The binder covers a patch of helices, loops and the C-terminal tail on a Rap1a immunity protein domain-containing protein from Tritonibacter mobilis.

Target: MCVAFLFSGTLVSAGSISGNDLLEGCEADNPIGVERGFCLGFIMGAVDGLKWGALRGIQLVKPDEFDSESYNAITDLALQTCPPDGVENGQIVDIVVQYLAANPQARHNSARALIQLALSESFPCF

Starting antibody Fv: VH: QVQLQHSGGGLEQPGGSLRISCAASGFKNNHGAMSWVRQAPGKGLQWVSTIYYFGDDAHYADSVRGRFTVSRDTSKNMVYLQMNSLRVEDTALYYCVKHDHSSHFWGQGTLVTVSS VL: DIQMTQSPATLSVSPGETVTLSCRASQSVNGRLAWYRHKAGQAPMILVSGILSQQSGAPARFSGSGYGTEFTLTITSLQSEDFAVYYCLQYKTSLFTFGQGTKVEVK

In silico complex, binder last:
């Protein structure tokens, strides 16, 4: 979020980052590397936020039904994203960047929504 | 219209090899996971393999591991199943399945018969 | 391997009834369980997957419950297309396994 202000010189709301903005940050050729930090930081922060939001949503609907040892499994199922063992953060970044590149028709949408769609496409639940 | 078109299949002897394939068309992109599921005559469903979009991340049922290899051509939205060291119990109707987010699209299946 | 056991093996019922199908896993699958309906001559259809999901396109009369090792599928107001074989599938491990199926047939 804060990185977008530093690079663009424009005010961008944290909730208004588009898939176009994210792809631009991920593909930037920046000699100081700050835009690469924006790419990784935004994607990983959005993944964490999506999981936290899913957990909070489950807690509102089914309070106290699940313990903390089940959190990752619960959030994965709620986000319809079921990765196999061994998936790394670098793969998640690669998946998101490739999804944005392959879907120019959708890039005007919220970057966080596109991140969820990219992950659920690549790692479906069965 | 989304479609899954099977090709390959047919009759083979035990110990032989066969390759079956499935072409997906009408999807917006080629990034979903793809699976093979089979049903032997008079039996229930059996999962065979799944291949994820990224790289060599393929998974197999124990009964086929080491004999079958799943692969894909993402530019053509194709999935393949190379079946080696065929056994009579591999005789089944083989379905390909494309997983597009929470939607699952099944082909009509192709028959593989393994007999002497 | 996680063994999936379905019960009953066969269920004879009339249209409009409410039925409950059971699936038991040999170990916890952490809610990574799906229910499929397979009508003769057609590809299987997913009905329910996970802990919160009504699958898109699946009729509202299908509902799933359970989390650890014991799962049920409830079909309210059974329709003519519901006379079929039902399978549960666990996808918690990389070795996915189906149950043996429950046949729902007309009484």
């Amino acid at each position: 979020m804060c990185v977008a202000f530093l690079f663009s010189g424009t005010l961008v709301s944290a909730g208004s980052i588009s898939g176009n903005d994210l792809l631009e940050g991920c593909e930037a050729d920046n000699p100081i590397g700050v835009e690469r930090g924006f790419c990784l930081g935004f994607i990983m922060g959005a993944v964490d936020g999506l999981k936290w939001g899913a957990l909070r949503g489950i807690q509102l609907v089914k309070p106290d039904e699940f313990d903390s040892e089940s959190y990752n499994a619960i959030t994965d199922l709620a986000l319809q994203t079921c990765p196999p063992d061994g998936v790394e953060n670098g793969q998640i970044v690669d998946i998101v960047v490739q999804y944005l590149a392959a879907n120019p028709q959708a890039r005007h949408n919220s970057a966080r929504a596109l991140i969820q769609l990219a992950l659920s496409e690549s790692f479906p639940c069965f | 219209q989304v479609q899954l078109q099977h090709s390959g299949g047919g009759l083979e002897q035990p110990g032989g090899s066969l390759r079956i394939s499935c072409a997906a068309s009408g999807f917006k992109n080629n990034h979903g996971a793809m699976s093979w599921v089979r049903q032997a005559p008079g039996k229930g469903l059996q999962w065979v393999s799944t291949i994820y979009y990224f790289g060599d991340d393929a998974h197999y049922a124990d009964s086929v591991r080491g004999r079958f290899t799943v692969s894909r051509d993402t530019s053509k939205n194709m999935v393949y199943l190379q079946m080696n060291s065929l056994r009579v119990e591999d005789t089944a109707l083989y379905y390909c399945v494309k997983h597009d987010h929470s939607s699952h699209f099944w082909g009509q299946g192709t028959l593989v018969t393994v007999s002497s | 391997d996680i063994q999936m056991t379905q019960s009953p093996a066969t269920l004879s019922v009339s249209p409009g009834e409410t039925v409950t199908l059971s699936c038991r896993a040999s170990q916890s699958v952490n809610g990574r369980l799906a229910w499929y309906r397979h009508k003769a001559g057609q590809a299987p259809m997913i009905l329910v997957s996970g802990i919160l999901s009504q699958q898109s396109g699946a009729p509202a009369r299908f509902s799933g419950s359970g989390y650890g090792t014991e799962f049920t599928l409830t079909i309210t107001s059974l329709q003519s297309e519901d006379f079929a074989v039902y399978y549960c599938l666990q996808y918690k491990t990389s070795l996915f396994t189906f149950g043996q199926g429950t046949k729902v047939e007309v009484k």

All structures and effects on binding here are computed, not measured. Heavy and light chain residues carry H: and L:, numbered sequentially along each chain, and target residues have no prefix. At the start, the heavy chain faces Ile95, Gln98 and the stretch from Ser120 to the terminal Phe126, while the light chain lies against the helix bearing Asp76 and Leu77. Each design is compared with the parent, the best design so far.

Mutating L:Ser49 to Ile and L:Ser53 to Asp is predicted to impair binding severely. These framework and CDR-L2 serines only graze Phe126 and Gln80, respectively. The variant has no reliable pose, and such faint contacts do not explain the loss.

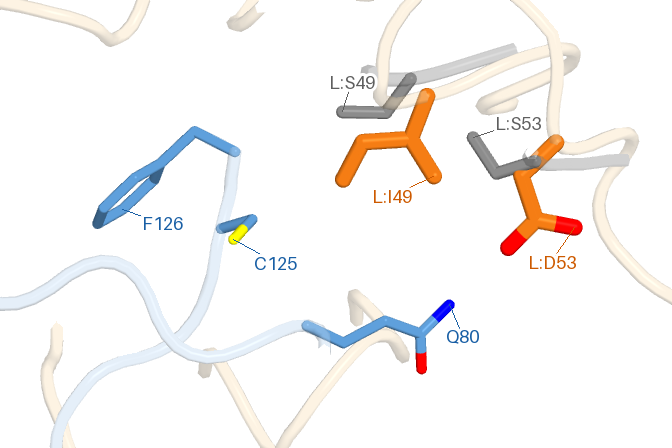
L:Ser49 to Ile and L:Ser53 to Asp overlaid on the parent pose near Gln80 and Phe126, with old side chains gray, new ones orange and target residues blue. Only one of the repeated predictions is pictured each time, with dashes for its possible hydrogen bonds; some don't hold up in repeat predictions, and the text doesn't count them.

With H:Phe54 to Leu and H:Asp57 to Glu, both in CDR-H2, the design underperforms in silico. The phenylalanine rests on Ile95 and Gln98, while the aspartate hardly reaches Pro84. No dependable pose emerges, but leucine may cover the helix less well than a ring.

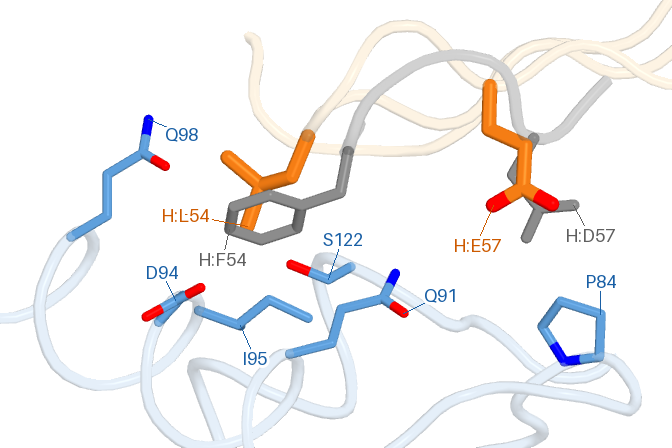
H:Phe54 to Leu and H:Asp57 to Glu near Pro84, Ile95 and Gln98.

H:Thr50 to Arg with L:Phe96 to Val is predicted to be damaging. Both original residues, in CDR-H2 and CDR-L3, press against Phe126. The new arrangement is uncertain, though a long, charged arginine seems ill suited to this nonpolar pocket.

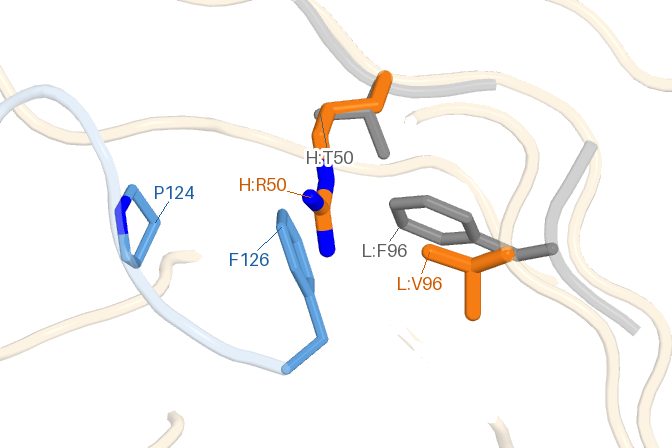
H:Thr50 to Arg and L:Phe96 to Val overlaid on the parent pose near Pro124 and Phe126.

Combining H:His31 to Arg with H:His101 to Gly is predicted to impair binding. H:His31 in CDR-H1 hydrogen-bonds to Glu121. H:His101 in CDR-H3 bonds to the Leu117 backbone and lies against Ser120 and Glu121. Arginine could pair with glutamate, but no credible pose supports that.

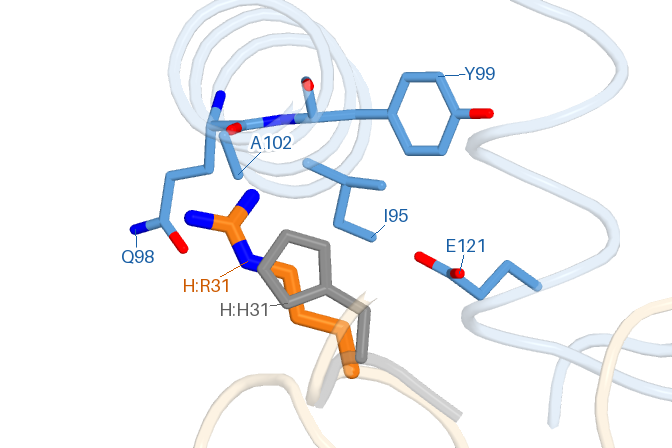
H:His31 to Arg overlaid on the parent pose near Gln98, Ala102 and Glu121.

H:His31 to Tyr, again with H:His101 to Gly, underperforms in silico and cannot be placed reliably. The shared glycine removes a side chain that covers the helix end, a plausible cause in both designs, although neither isolates it.

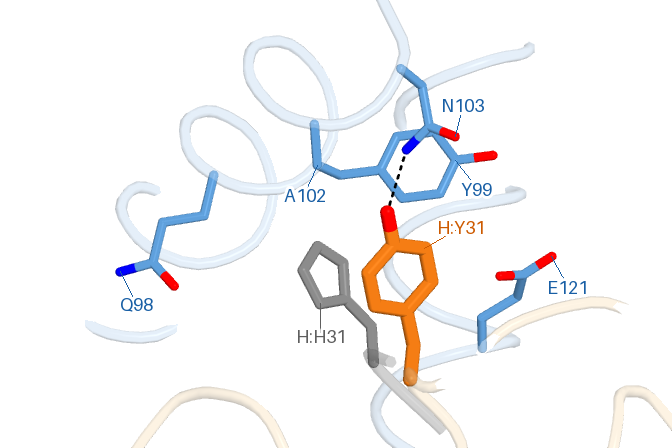
H:His31 to Tyr near Gln98, Ala102 and Glu121.

In CDR-H2, H:Tyr52 to Val with H:Tyr53 to Phe is predicted to be highly damaging. The first tyrosine spans Pro84, Phe123 and Phe126, and the second hydrogen-bonds to Gln98. The pose is unresolved, but valine has less reach and phenylalanine lacks the hydroxyl.

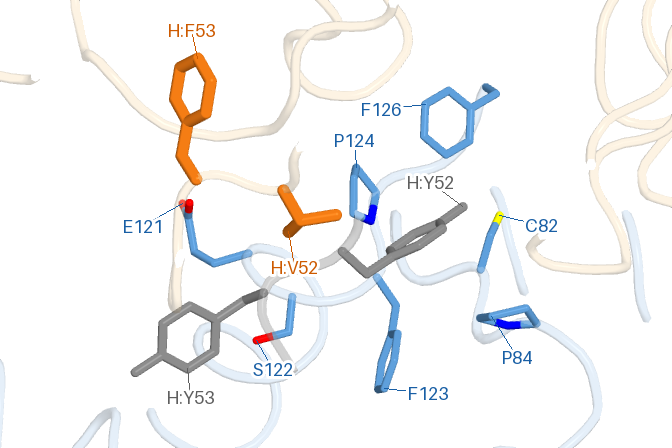
H:Tyr52 to Val and H:Tyr53 to Phe near Pro84, Phe123 and Phe126.

The design carrying H:Phe54 to Arg and L:Phe96 to Leu underperforms in silico. It gives up rings that contact Ile95 and Phe126, and yields no trustworthy pose. As with leucine at H:54, the loss of aromatic cover over Ile95 may contribute.

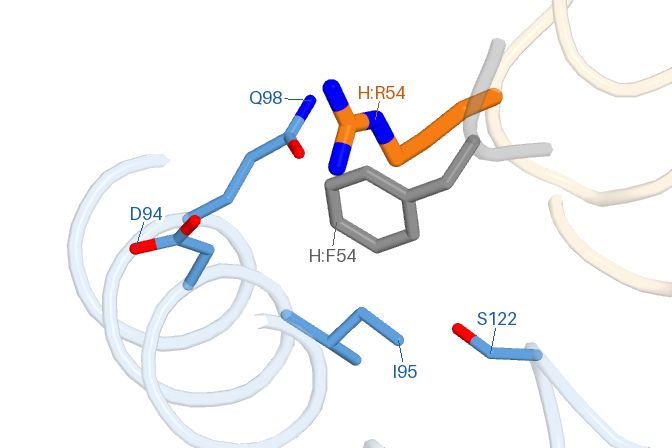
H:Phe54 to Arg near Asp94, Ile95 and Gln98.

L:Arg32 to Tyr with L:Ile51 to Leu is predicted to improve binding. In CDR-L1, tyrosine trades a salt bridge to Asp76 for a hydrogen bond, keeps Leu77 and Cys82, and adds Ala73. A ring with a polar tip seems to suit this mixed surface. In CDR-L2, leucine sits on Leu77 and Ala78, giving up isoleucine's contacts with Lys62, Phe66 and Ile74. Although H:Tyr52 loses Phe126, this becomes the parent.

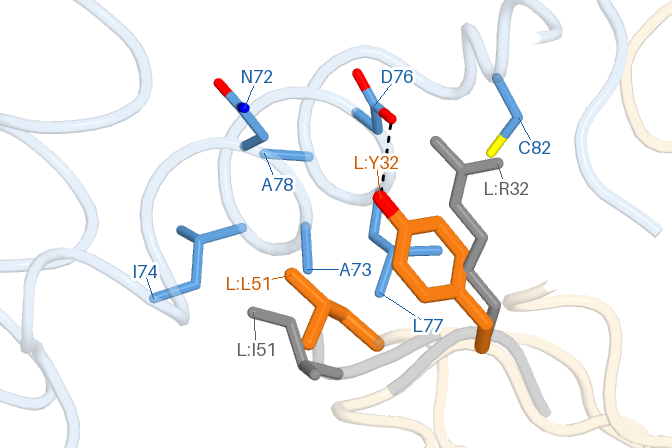
L:Arg32 to Tyr and L:Ile51 to Leu near Ala73, Asp76, Leu77 and Ala78.

In CDR-L3, L:Tyr91 to Phe with L:Phe96 to Leu outperforms the parent in silico. L:Phe91 retains Leu77, Cys125 and Phe126 and adds Cys82, nonpolar surroundings that may have little use for a hydroxyl. L:Leu96 still meets Phe126, which gains contact with H:His104 and loses H:Trp47. Both mutations are kept. This leucine also appeared alongside H:Arg54, which casts more suspicion on that arginine.

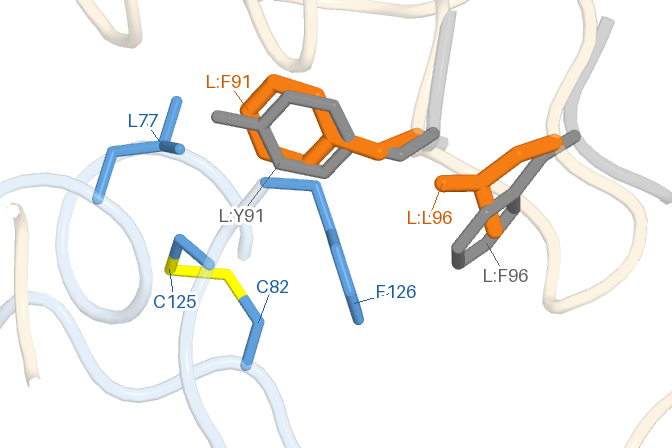
L:Tyr91 to Phe and L:Phe96 to Leu near Leu77, Cys82, Cys125 and Phe126.

Pairing H:Tyr52 to Gln with L:Tyr32 to Arg is predicted to impair binding sharply. One ring covers Pro84 and Phe123, and the other the helix around Asp76. No convincing pose remains, and flexible polar side chains probably replace those broad contacts poorly.

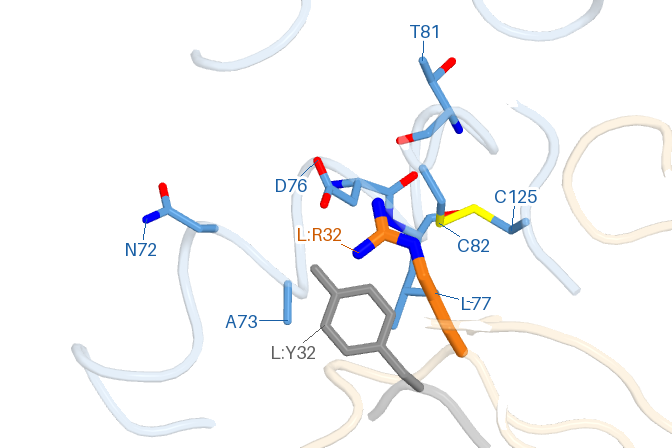
L:Tyr32 to Arg overlaid on the parent pose near Ala73, Asp76 and Leu77.

H:Asn29 to Pro with L:Gly31 to Ala is predicted to be damaging. The CDR-H1 asparagine hydrogen-bonds to Glu121, whereas proline, which has no donor, makes no lasting target contact. The CDR-L1 alanine only brushes Ala73 and Leu77. H:Gly32 gains a backbone bond to Glu121, but H:His101 loses its bond to Leu117 and L:Leu51 leaves Leu77.

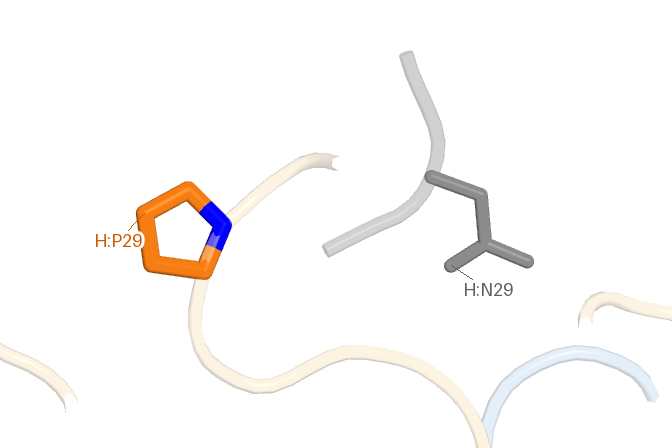
H:Asn29 to Pro, with the parent overlaid on the new pose and no target residue close enough to draw.

With H:Ala33 to Leu and L:Tyr32 to Phe, the design underperforms badly in silico and lacks a reliable pose. The CDR-H1 alanine fits against Pro124, where leucine may be too bulky. Phenylalanine, meanwhile, cannot hydrogen-bond to Asp76. Either could be responsible.

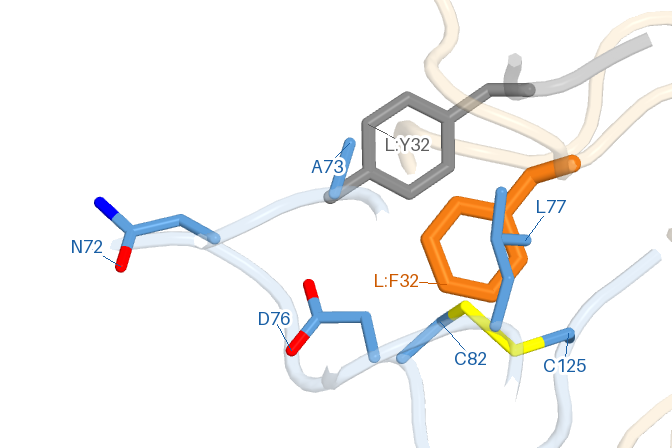
L:Tyr32 to Phe overlaid on the parent pose near Asn72, Asp76 and Leu77.

H:Gly32 to Thr with L:Asn30 to Phe is predicted to be advantageous. Threonine, like glycine, scarcely touches Glu121. The CDR-L1 asparagine met only Ala73, but phenylalanine spreads across Glu69, Ser70 and Ala73, and L:Tyr32 gains a bond to the Asn72 backbone. Wider coverage of the helix is the likelier explanation, and both mutations enter the parent.

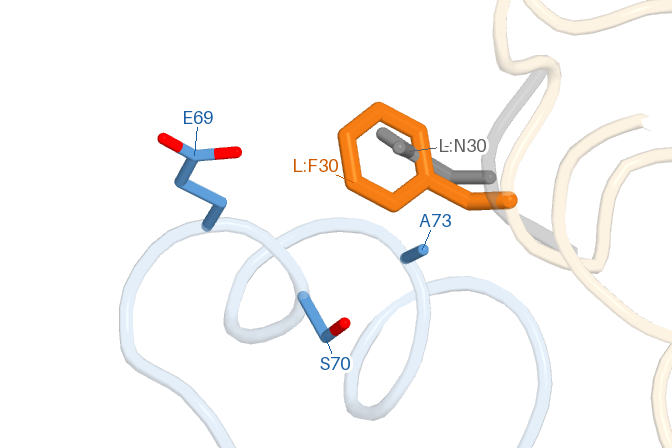
L:Asn30 to Phe near Glu69, Ser70 and Ala73.

Reverting H:Thr32 to Gly while mutating H:His104 to Gln is predicted to impair binding. H:32 stays marginal to Glu121 either way. In CDR-H3, glutamine largely loses histidine's contact with Phe126, suggesting that a ring fits better there, though the reversion may also matter.

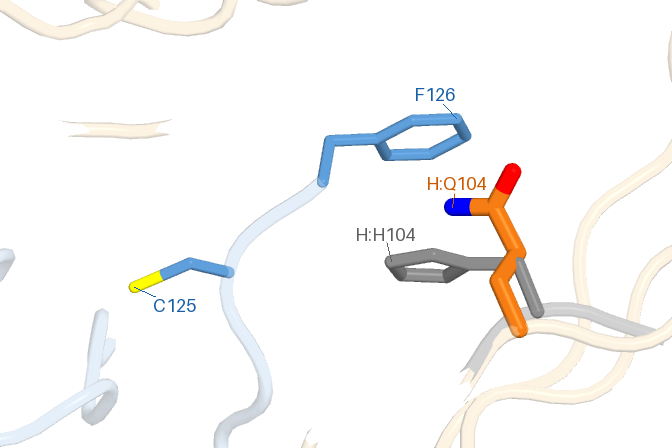
H:His104 to Gln near Cys125 and Phe126.

H:Ala33 to Ser with L:Leu51 to Ile underperforms in silico. Serine keeps Pro124 and adds a bond to the Ser122 backbone, while isoleucine still meets Leu77. Further hydrogen bonds form to Gln98 and Cys125. However, L:Phe30 loses Glu69, L:Tyr32 loses its Asn72 bond and H:His31 stops packing against Glu121, which may outweigh the gains.

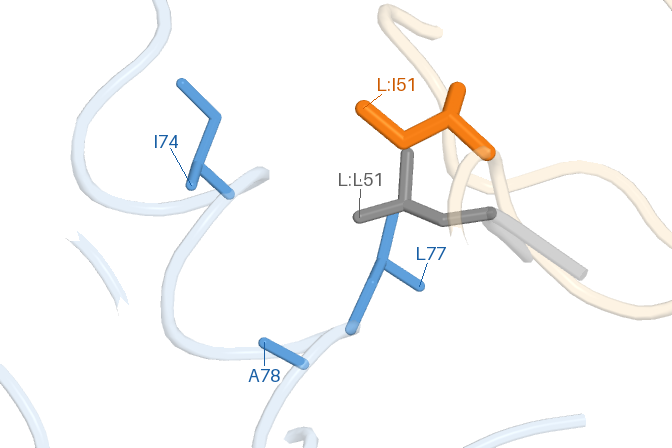
L:Leu51 to Ile near Ile74, Leu77 and Ala78.

H:His31 to Lys with L:Gly50 to Val is predicted to be strongly damaging. H:His31 lies against Glu121 and bonds to it through the backbone, while lysine only skims it despite the opposite charge. In CDR-L2, valine loses glycine's faint contact with Leu77. New contacts elsewhere, including a bond from H:Asn29 to Glu121, do not appear to compensate.

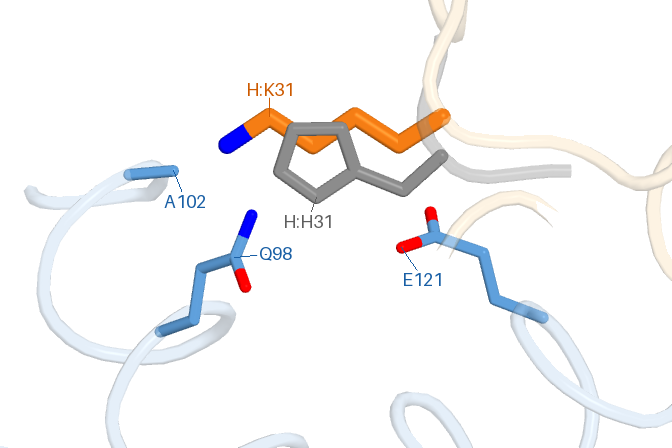
H:His31 to Lys near Gln98, Ala102 and Glu121.

The best design carries H:Gly32 to Thr, L:Asn30 to Phe, L:Arg32 to Tyr, L:Ile51 to Leu, L:Tyr91 to Phe and L:Phe96 to Leu. It is predicted to bind far better than the start, with moderate confidence in the modelled interface.

Its sequence: VH: QVQLQHSGGGLEQPGGSLRISCAASGFKNNHTAMSWVRQAPGKGLQWVSTIYYFGDDAHYADSVRGRFTVSRDTSKNMVYLQMNSLRVEDTALYYCVKHDHSSHFWGQGTLVTVSS VL: DIQMTQSPATLSVSPGETVTLSCRASQSVFGYLAWYRHKAGQAPMILVSGLLSQQSGAPARFSGSGYGTEFTLTITSLQSEDFAVYYCLQFKTSLLTFGQGTKVEVK

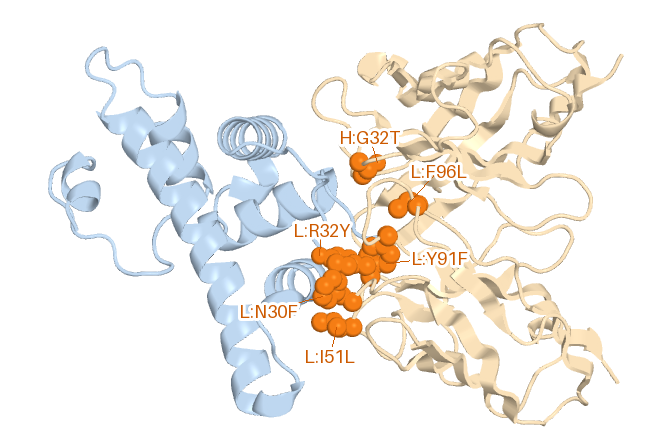
The whole complex, with the target pale blue, the binder pale orange and side chains that differ from the start as orange spheres.

The predictions favor enclosing Phe126 with rings and uncharged side chains: H:Thr50, H:His99, H:His104, L:Phe91 and L:Leu96. Along the helix from Glu69 to Leu77, they favor an aromatic at L:30, leucine at L:51, and tyrosine at L:32 to combine packing with a hydrogen bond to Asp76. They also favor keeping aromatics at H:52 and H:54 over Pro84, Phe123 and Ile95, alanine at H:33 against Pro124, and H:Asn29, H:His31 and H:His101 around Glu121.

Because mutations came in pairs, each preference is an inference. The changes to avoid appear to be replacing the heavy chain's interface rings with smaller or flexible side chains, crowding Pro124, and adding arginine or lysine simply because a target acid is nearby.